Client: The target is a putative quinol monooxygenase from Thermoflexus, or possibly one domain of it: MIGSKSKNVARSEKFPPWRLMMWQTTMYGTIARFRLKPGMENALMEQLRAFEGLKVPGFIMTYLYRMDSDPQEYYMVVLFQDRATYISNAESPGQDAYYRKMRALMESDPEWHDGEVVIRIASTSGLRH

The starting design is a 92-residue minibinder: SKEEVKEVLKGLKSWYEDVKKALKIGEPLDPDFLEFIYFSRNQVRLIQDLTDEERQKLYDLLDIAEELVKSKSQKYLDAFEKTYKKVYSDLV

Modelled complex:
């Protein structure tokens, strides 16, 4: 267990109530690795923005990383409010259709690494100066 | 229940004060600001004893909050404040 004593890891007295409310929930999601077909970068961004517009129940956020070592290699971090909403989305017909569009942009099937979020640490940079 | 609605609105008010502070000093809003809106939508979805109309009032407020974070427009600050007060009065 990372019980960090970092000055960026705060308890109730350093963080506003709304952050603490959110951090009490055990979020769930995936870290997916895939390789993108060359030239498909704009199409990938369009698909991710389209997903946000669907307002899928339980969806919280996505981070998409392009790797420094290989500009075709991406890691996508997807967070849902809980495991139940993650699974419900993954099993839905709408998600299957969405995934087929995403998959068409990739060289091969993604590696999926599903798991729960065990810690969230937020920067307080907005309060530093 | 009204207590559950009150807790959602209390969190959202605390969130809003930090949005205003960040916009006033020109600081970027970190991803938690948008993440909290989606979290709050799910909290509203889970309140079992709301009518569809009451739930929609809360969703409408959260839609304004989402647009505020994405646009940083002054008109969404005013819209949020007005709508928050009305939703609070109607549901709490």
């Amino acid at each position: 267990m990372i019980g960090s004593k970092s000055k960026n890891v705060a308890r109730s007295e350093k963080f506003p109530p709304w952050r603490l409310m959110m951090w009490q929930t055990t979020m769930y999601g995936t870290i997916a690795r895939f390789r993108l077909k060359p030239g498909m970068e704009n199409a990938l961004m369009e698909q991710l923005r389209a997903f946000e517009g669907l307002k899928v129940p339980g969806f919280i956020m996505t981070y998409l990383y392009r790797m420094d070592s290989d500009p075709q290699e991406y890691y996508m971090v997807v967070l849902f409010q809980d495991r139940a909403t993650y699974i419900s989305n993954a099993e839905s017909p709408g998600q299957d259709a969405y995934y087929r569009k995403m998959r068409a942009l990739m060289e091969s099937d993604p590696e999926w690494h599903d798991g729960e979020v065990v810690i969230r640490i937020a920067s307080t940079s907005g309060l530093r100066h | 229940s009204k207590e559950e609605v009150k807790e959602v609105l209390k969190g959202l008010k605390s969130w809003y004060e930090d949005v205003k502070k960040a916009l006033k000093i020109g600081e970027p809003l970190d991803p938690d600001f948008l993440e909290f809106i989606y979290f709050s939508r799910n909290q509203v979805r889970l309140i079992q004893d709301l009518t569809d109309e009451e739930r929609q009032k809360l969703y409408d407020l959260l839609d304004i909050a989402e647009e505020l974070v994405k646009s940083k427009s002054q008109k969404y600050l005013d819209a949020f404040e007005k709508t928050y007060k009305k939703v609070y009065s109607d549901l709490v």

What is the site like?

Consultant: The target offers a helical stretch carrying Trp18, Arg19, Met21 and Met22, and a strand carrying Ile60, Met61 and Tyr63. Loops and charged residues, including Glu52, Lys55 and Arg120, complete the surface. The starting binder has no reliable placement on the target. All structures and outcomes here are computed rather than measured, and may be mistaken.

Client: What does the first trial, P31K in the binder's second helix, do?

Consultant: Predicted binding is unchanged. Lysine replaces a rigid ring with a flexible, positive side chain, but it finds no consistent partner on the target. The starting sequence remains the best design so far.

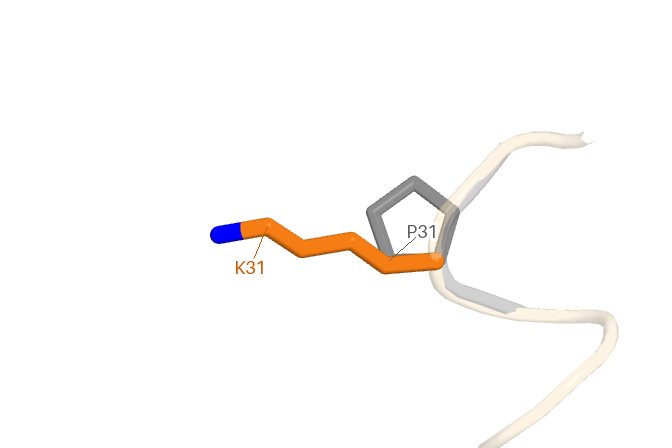
P31K, with the old binder overlaid on the new pose, shows the old side chain in gray and the new in orange, while target residues, blue in these close-ups, are too distant to appear. These views use one predicted model apiece and draw its polar contacts as dashes; the discussion ignores those that don't recur across predictions.

Client: What about Y38F/E66L, in the second and third helices?

Consultant: The predicted effect is neutral. The pair removes a hydroxyl and a negative charge, making the binder's surface more hydrophobic. Its position stays uncertain, so there are no dependable contacts to compare.

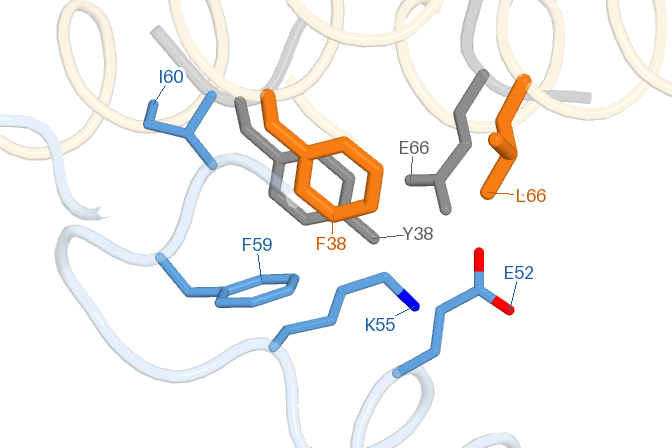
Y38F/E66L is shown with target Glu52, Lys55, Phe59 and Ile60.

Client: And E35Q, in the second helix?

Consultant: It performs about the same in silico. Glutamine keeps glutamate's shape without the charge, and the model still cannot place the binder with confidence.

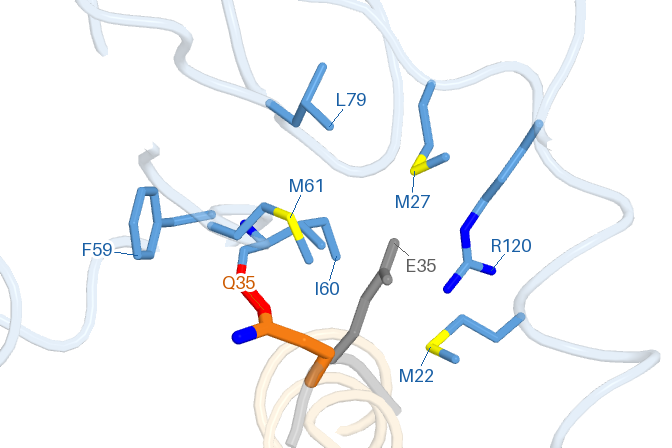
E35Q is shown with target residues including Met22, Ile60, Met61 and Arg120.

Client: How does Q43K fare, further along that helix?

Consultant: Again, predicted binding is unchanged. Exchanging a neutral amide for a positive charge leaves the binding mode unresolved.

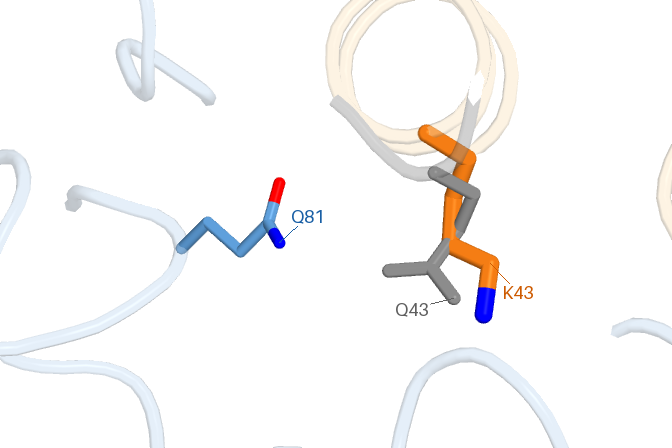
Q43K is shown with target Gln81.

Client: What happens with P31F?

Consultant: It makes no appreciable difference to predicted binding. The new ring does rest against target Met61 and Tyr63, plausible partners for an aromatic group. That contact brings no overall gain, so the substitution is not kept.

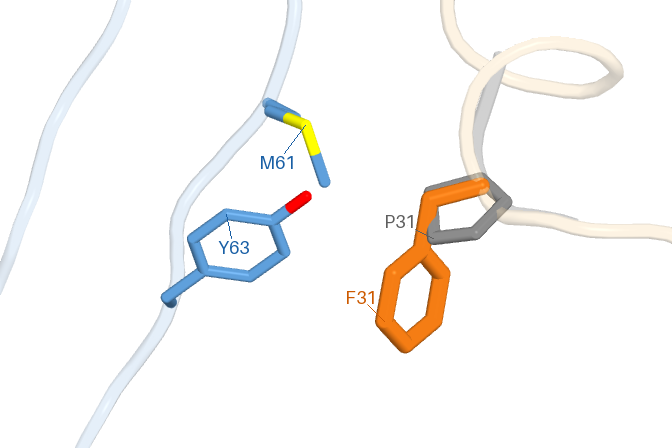
P31F is shown with target Met61 and Tyr63.

Client: What about K21V/F39I, in the first and second helices?

Consultant: The pair is level with the starting design in silico. Branched hydrophobic side chains replace a charged residue and an aromatic one, and the binder still has no settled orientation.

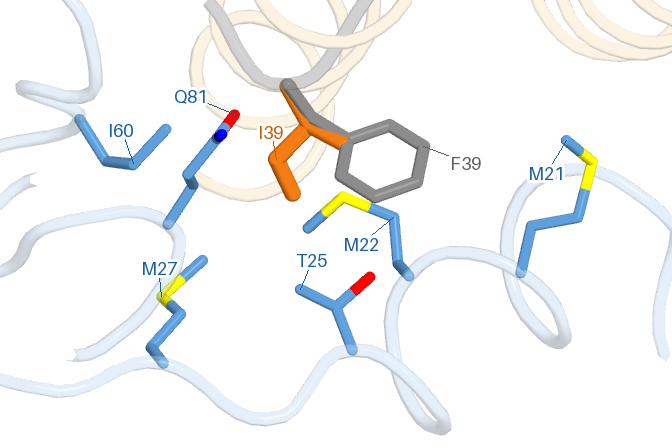
F39I is shown with target residues including Met21, Met22, Thr25 and Ile60.

Client: And E66K, in the third helix?

Consultant: The predicted effect is neutral. Reversing this charge yields no trustworthy pose, so the starting sequence stands. Without a pose, a flat result says little about what a position would prefer in a formed interface.

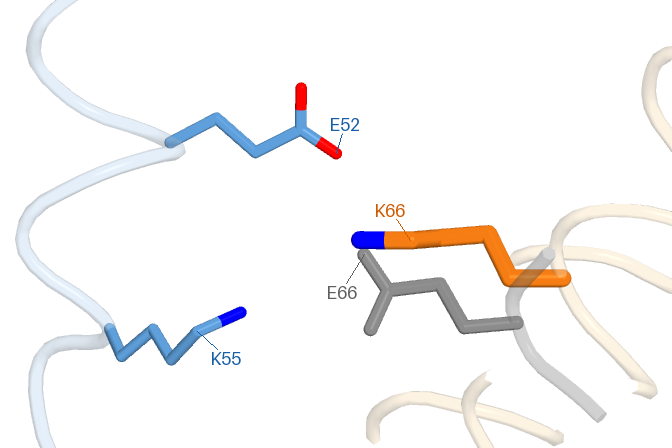
E66K is shown with target Glu52 and Lys55.

Client: What does A22R/E27Y do, in the first helix and the following loop?

Consultant: It is predicted to strengthen binding greatly, and becomes the best design so far. The binder now has a defined pose, with its second helix lying against the target. Binder Phe39 touches target Met21 and Met22, while binder Tyr38 reaches target Glu52 and Lys55.

The new residues' own contacts do not explain the gain. Binder Arg22 sits near target Arg19, which has the same charge, and binder Tyr27 has no persistent partner. Because the substitutions arrive together, neither can take the credit alone.

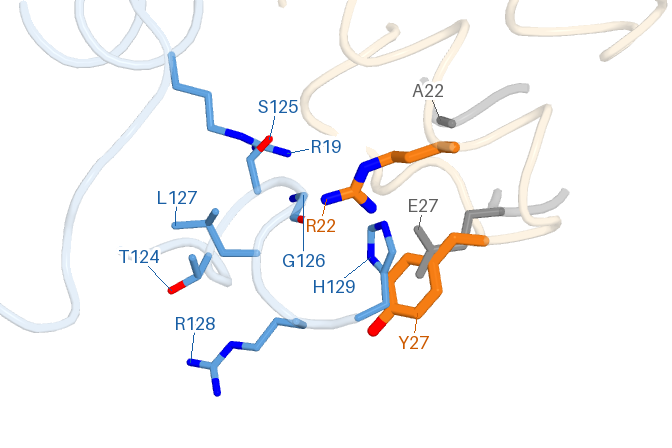
A22R/E27Y is shown with target Arg19 and the stretch from Thr124 to His129.

Client: On that background, how does F39S fare?

Consultant: Predicted binding is sharply reduced. Binder Phe39 lies against target Met21 and Met22, whose flexible, nonpolar side chains fit well around an aromatic ring. With serine, the model loses confidence in the whole pose. A small polar group probably cannot cover that patch, and Phe39 stays.

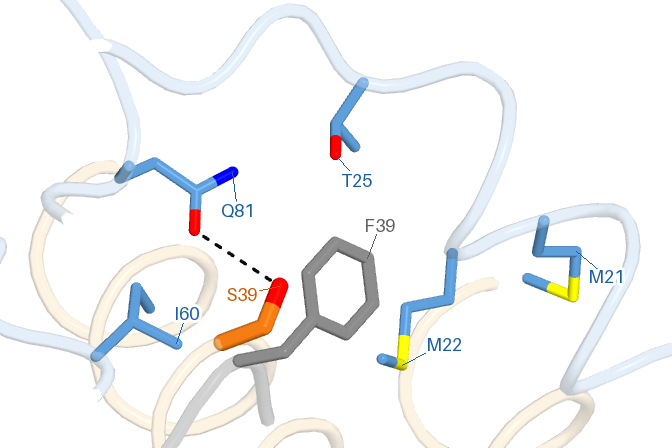
F39S is shown with target Met21, Met22, Thr25, Ile60 and Gln81.

Client: What about R45Q, also in the second helix?

Consultant: It underperforms by a wide margin in silico. Binder Arg45 leans on Pro57 in a target loop, and with glutamine the binder has no reliable placement. Arginine's long side chain can provide packing as well as charge, so lost reach may matter, though this trial cannot separate the two. Arg45 is retained.

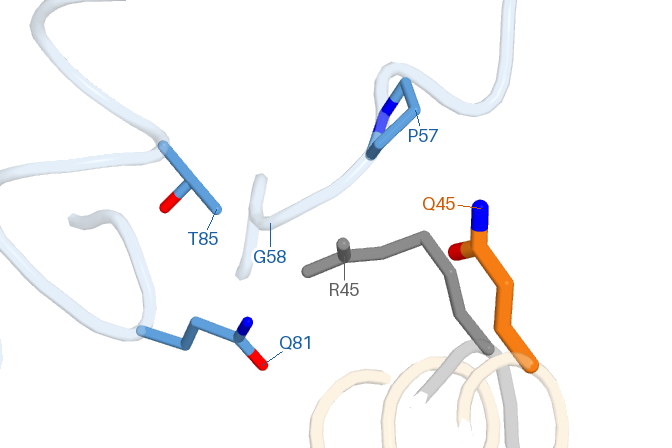
R45Q is shown with target Pro57, Gly58, Gln81 and Thr85.

Client: And Y38I?

Consultant: The predicted effect is strongly negative. Binder Tyr38 hydrogen-bonds to target Glu52 and Lys55, and also nestles against those two, Phe59 and Ile60. With isoleucine the pose becomes uncertain. This mixed polar and nonpolar surface seems to suit a ring tipped with a hydroxyl, whereas isoleucine is shorter and has no side-chain hydrogen bonds to offer. The substitution is dropped.

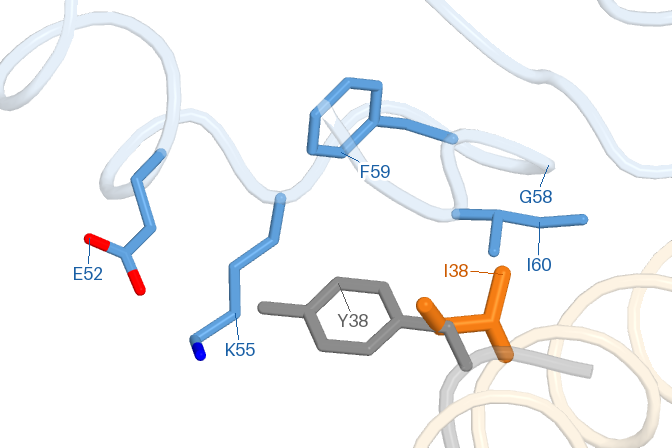
Y38I is shown with target Glu52, Lys55, Gly58, Phe59 and Ile60.

Client: What does R22K do in the first helix?

Consultant: It is predicted to weaken binding substantially. Lysine sits near target Arg19 just as arginine does, and the contact changes occur elsewhere. Binder Tyr38 and Arg41 both stop packing against target Lys55, and Arg41 is left with a like-charge approach to it. Binder Asp18 gains contact with target Trp18.

Positive charge alone is evidently insufficient at position 22. Arginine may help set how the binder sits, though its local contacts do not show how. It stays.

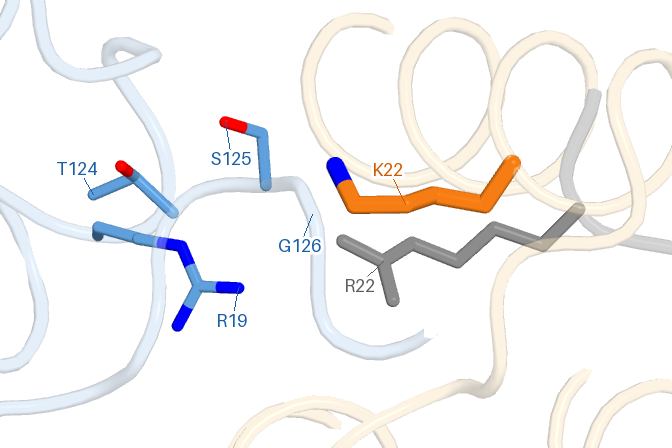
R22K is shown with target Arg19, Thr124, Ser125 and Gly126.

Client: How about Y27S, in the loop?

Consultant: Here predicted binding is greatly reduced, although neither side chain keeps a regular hold on the target. Binder Tyr38 loses its packing against target Glu52 and Lys55. Binder Arg41 comes near the like-charged Lys55, and binder Asp18 picks up target Trp18.

The ring may support the loop or the binder's orientation, but that is an inference. Simply lacking the original glutamate's charge appears not to be enough, since serine lacks it too. Tyr27 is kept.

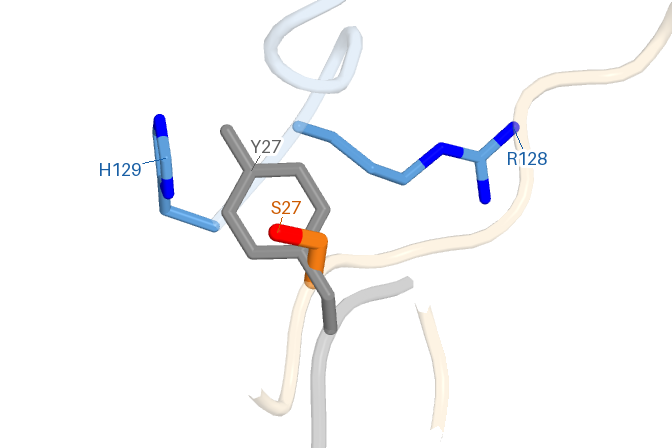
Y27S is shown with target Arg128 and His129.

Client: What happens with F39Q?

Consultant: It heavily underperforms the best design so far in silico. The phenylalanine's contact with target Met21 and Met22 gives way to an unresolved pose. Glutamine is longer than serine and also fares poorly, which suggests that the methionines need a broad nonpolar face. The design keeps Phe39.

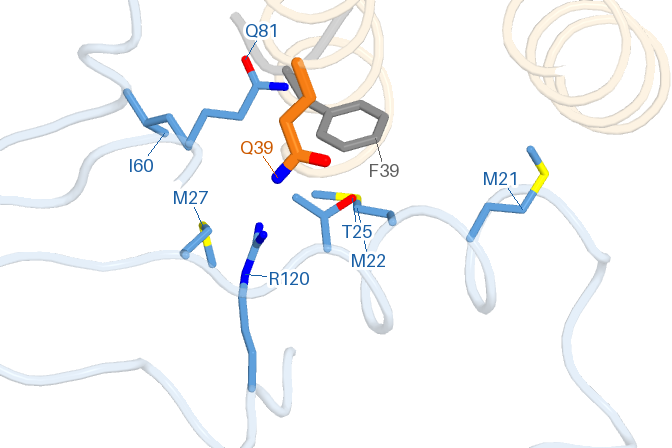
F39Q is shown with target residues including Met21, Met22, Thr25 and Ile60.

Client: And Y38K?

Consultant: The predicted effect is negative, and large. Lysine makes a hydrogen bond to the backbone of target Ile60, but gives up the tyrosine's packing and its bonds to target Glu52 and Lys55. The binder also shifts. Its Pro31, Leu34 and Glu35 lose contact with target Tyr63, Met61 and Met22 respectively, while its Asp18 gains target Trp18.

Neither a branched hydrophobic residue nor a flexible charged one replaces Tyr38, which appears to keep the second helix seated. It is retained.

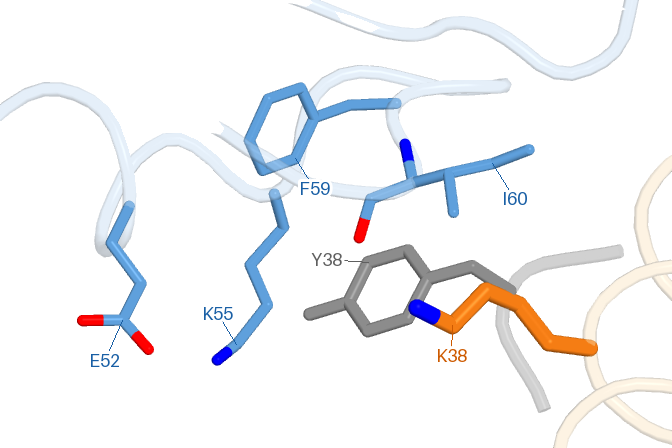
Y38K is shown with target Glu52, Lys55, Phe59 and Ile60.

Client: What about F39W?

Consultant: Predicted binding is improved, and this becomes the best design so far. Tryptophan keeps the contact with target Met21 and Met22, extends it to Thr25 and Ile60, and adds a hydrogen bond to Thr25. The larger ring probably fills more of the hydrophobic patch, while its NH can serve a polar partner. That fits the serine and glutamine results if polarity helps here only when the aromatic surface is preserved.

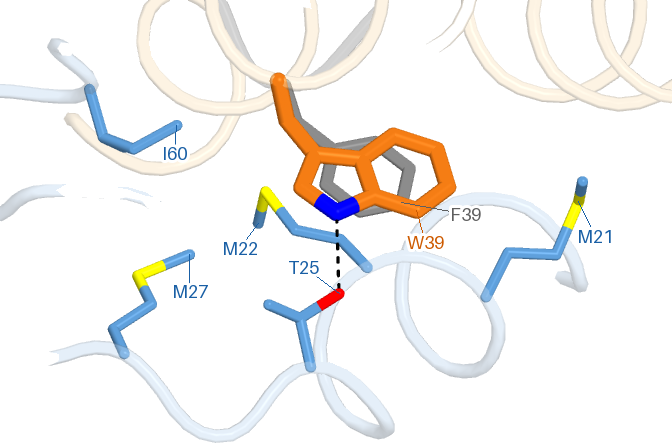
F39W is shown with target Met21, Met22, Thr25, Met27 and Ile60.

Client: With Trp39 in place, what does D32E do, early in the second helix?

Consultant: It outperforms the best design so far in silico, and is carried forward. Binder Asp32 already forms salt bridges with target Arg19 and Arg120, hydrogen-bonds to Trp23, and touches Trp18 and Met22. Glutamate preserves all of that and also packs against Trp23. Its extra methylene probably adds nonpolar contact while keeping the negative charge within reach of both arginines.

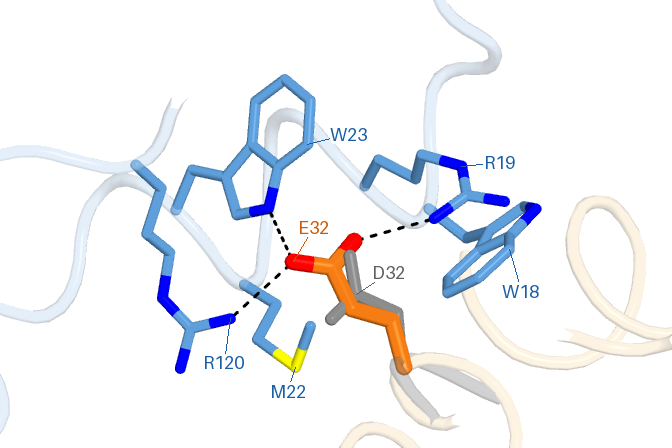
D32E is shown with target Trp18, Arg19, Met22, Trp23 and Arg120.

Client: Which design is best overall?

Consultant: The one carrying A22R/E27Y/D32E/F39W. Its predicted binding is far better than that of the starting design, and its interface is modelled with confidence. In this complex binder Arg22 and Tyr27 both touch target Leu127, as do binder Lys21 and Ile25. That may bear on why the two positions matter, although the contact is not evident when those substitutions first appear.

The sequence is: SKEEVKEVLKGLKSWYEDVKKRLKIGYPLDPEFLEFIYWSRNQVRLIQDLTDEERQKLYDLLDIAEELVKSKSQKYLDAFEKTYKKVYSDLV

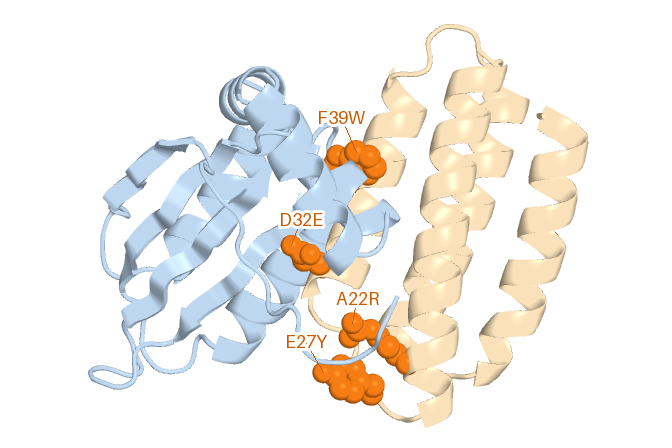
The whole final complex shows the target in pale blue and the binder in pale orange, with the side chains changed by A22R/E27Y/D32E/F39W as orange spheres.

Client: So what does this target want from a binder?

Consultant: The predictions favor an interface carried by the binder's second helix. Position 39 wants a large aromatic, with tryptophan the best tried, against target Met21, Met22, Thr25 and Ile60. Position 38 wants tyrosine, combining packing with hydrogen bonding around target Glu52 and Lys55. Position 32 suits an acid between target Arg19 and Arg120, preferably glutamate, and position 45 suits arginine beside target Pro57. Outside that helix, Arg22 and Tyr27 are favored together, for less certain reasons.

Other modelled contacts are less well tested. Binder Trp15, Phe33 and Phe36 gather around target Trp18. Binder Glu35 pairs with target Arg120, binder Glu66 with target Lys55, and binder Lys70 with target Glu52.

The predictions argue against serine or glutamine at binder position 39, isoleucine or lysine at 38, glutamine at 45, lysine at 22 and serine at 27. They also caution against trimming a residue merely because it shows few contacts, or treating two side chains of the same charge as interchangeable.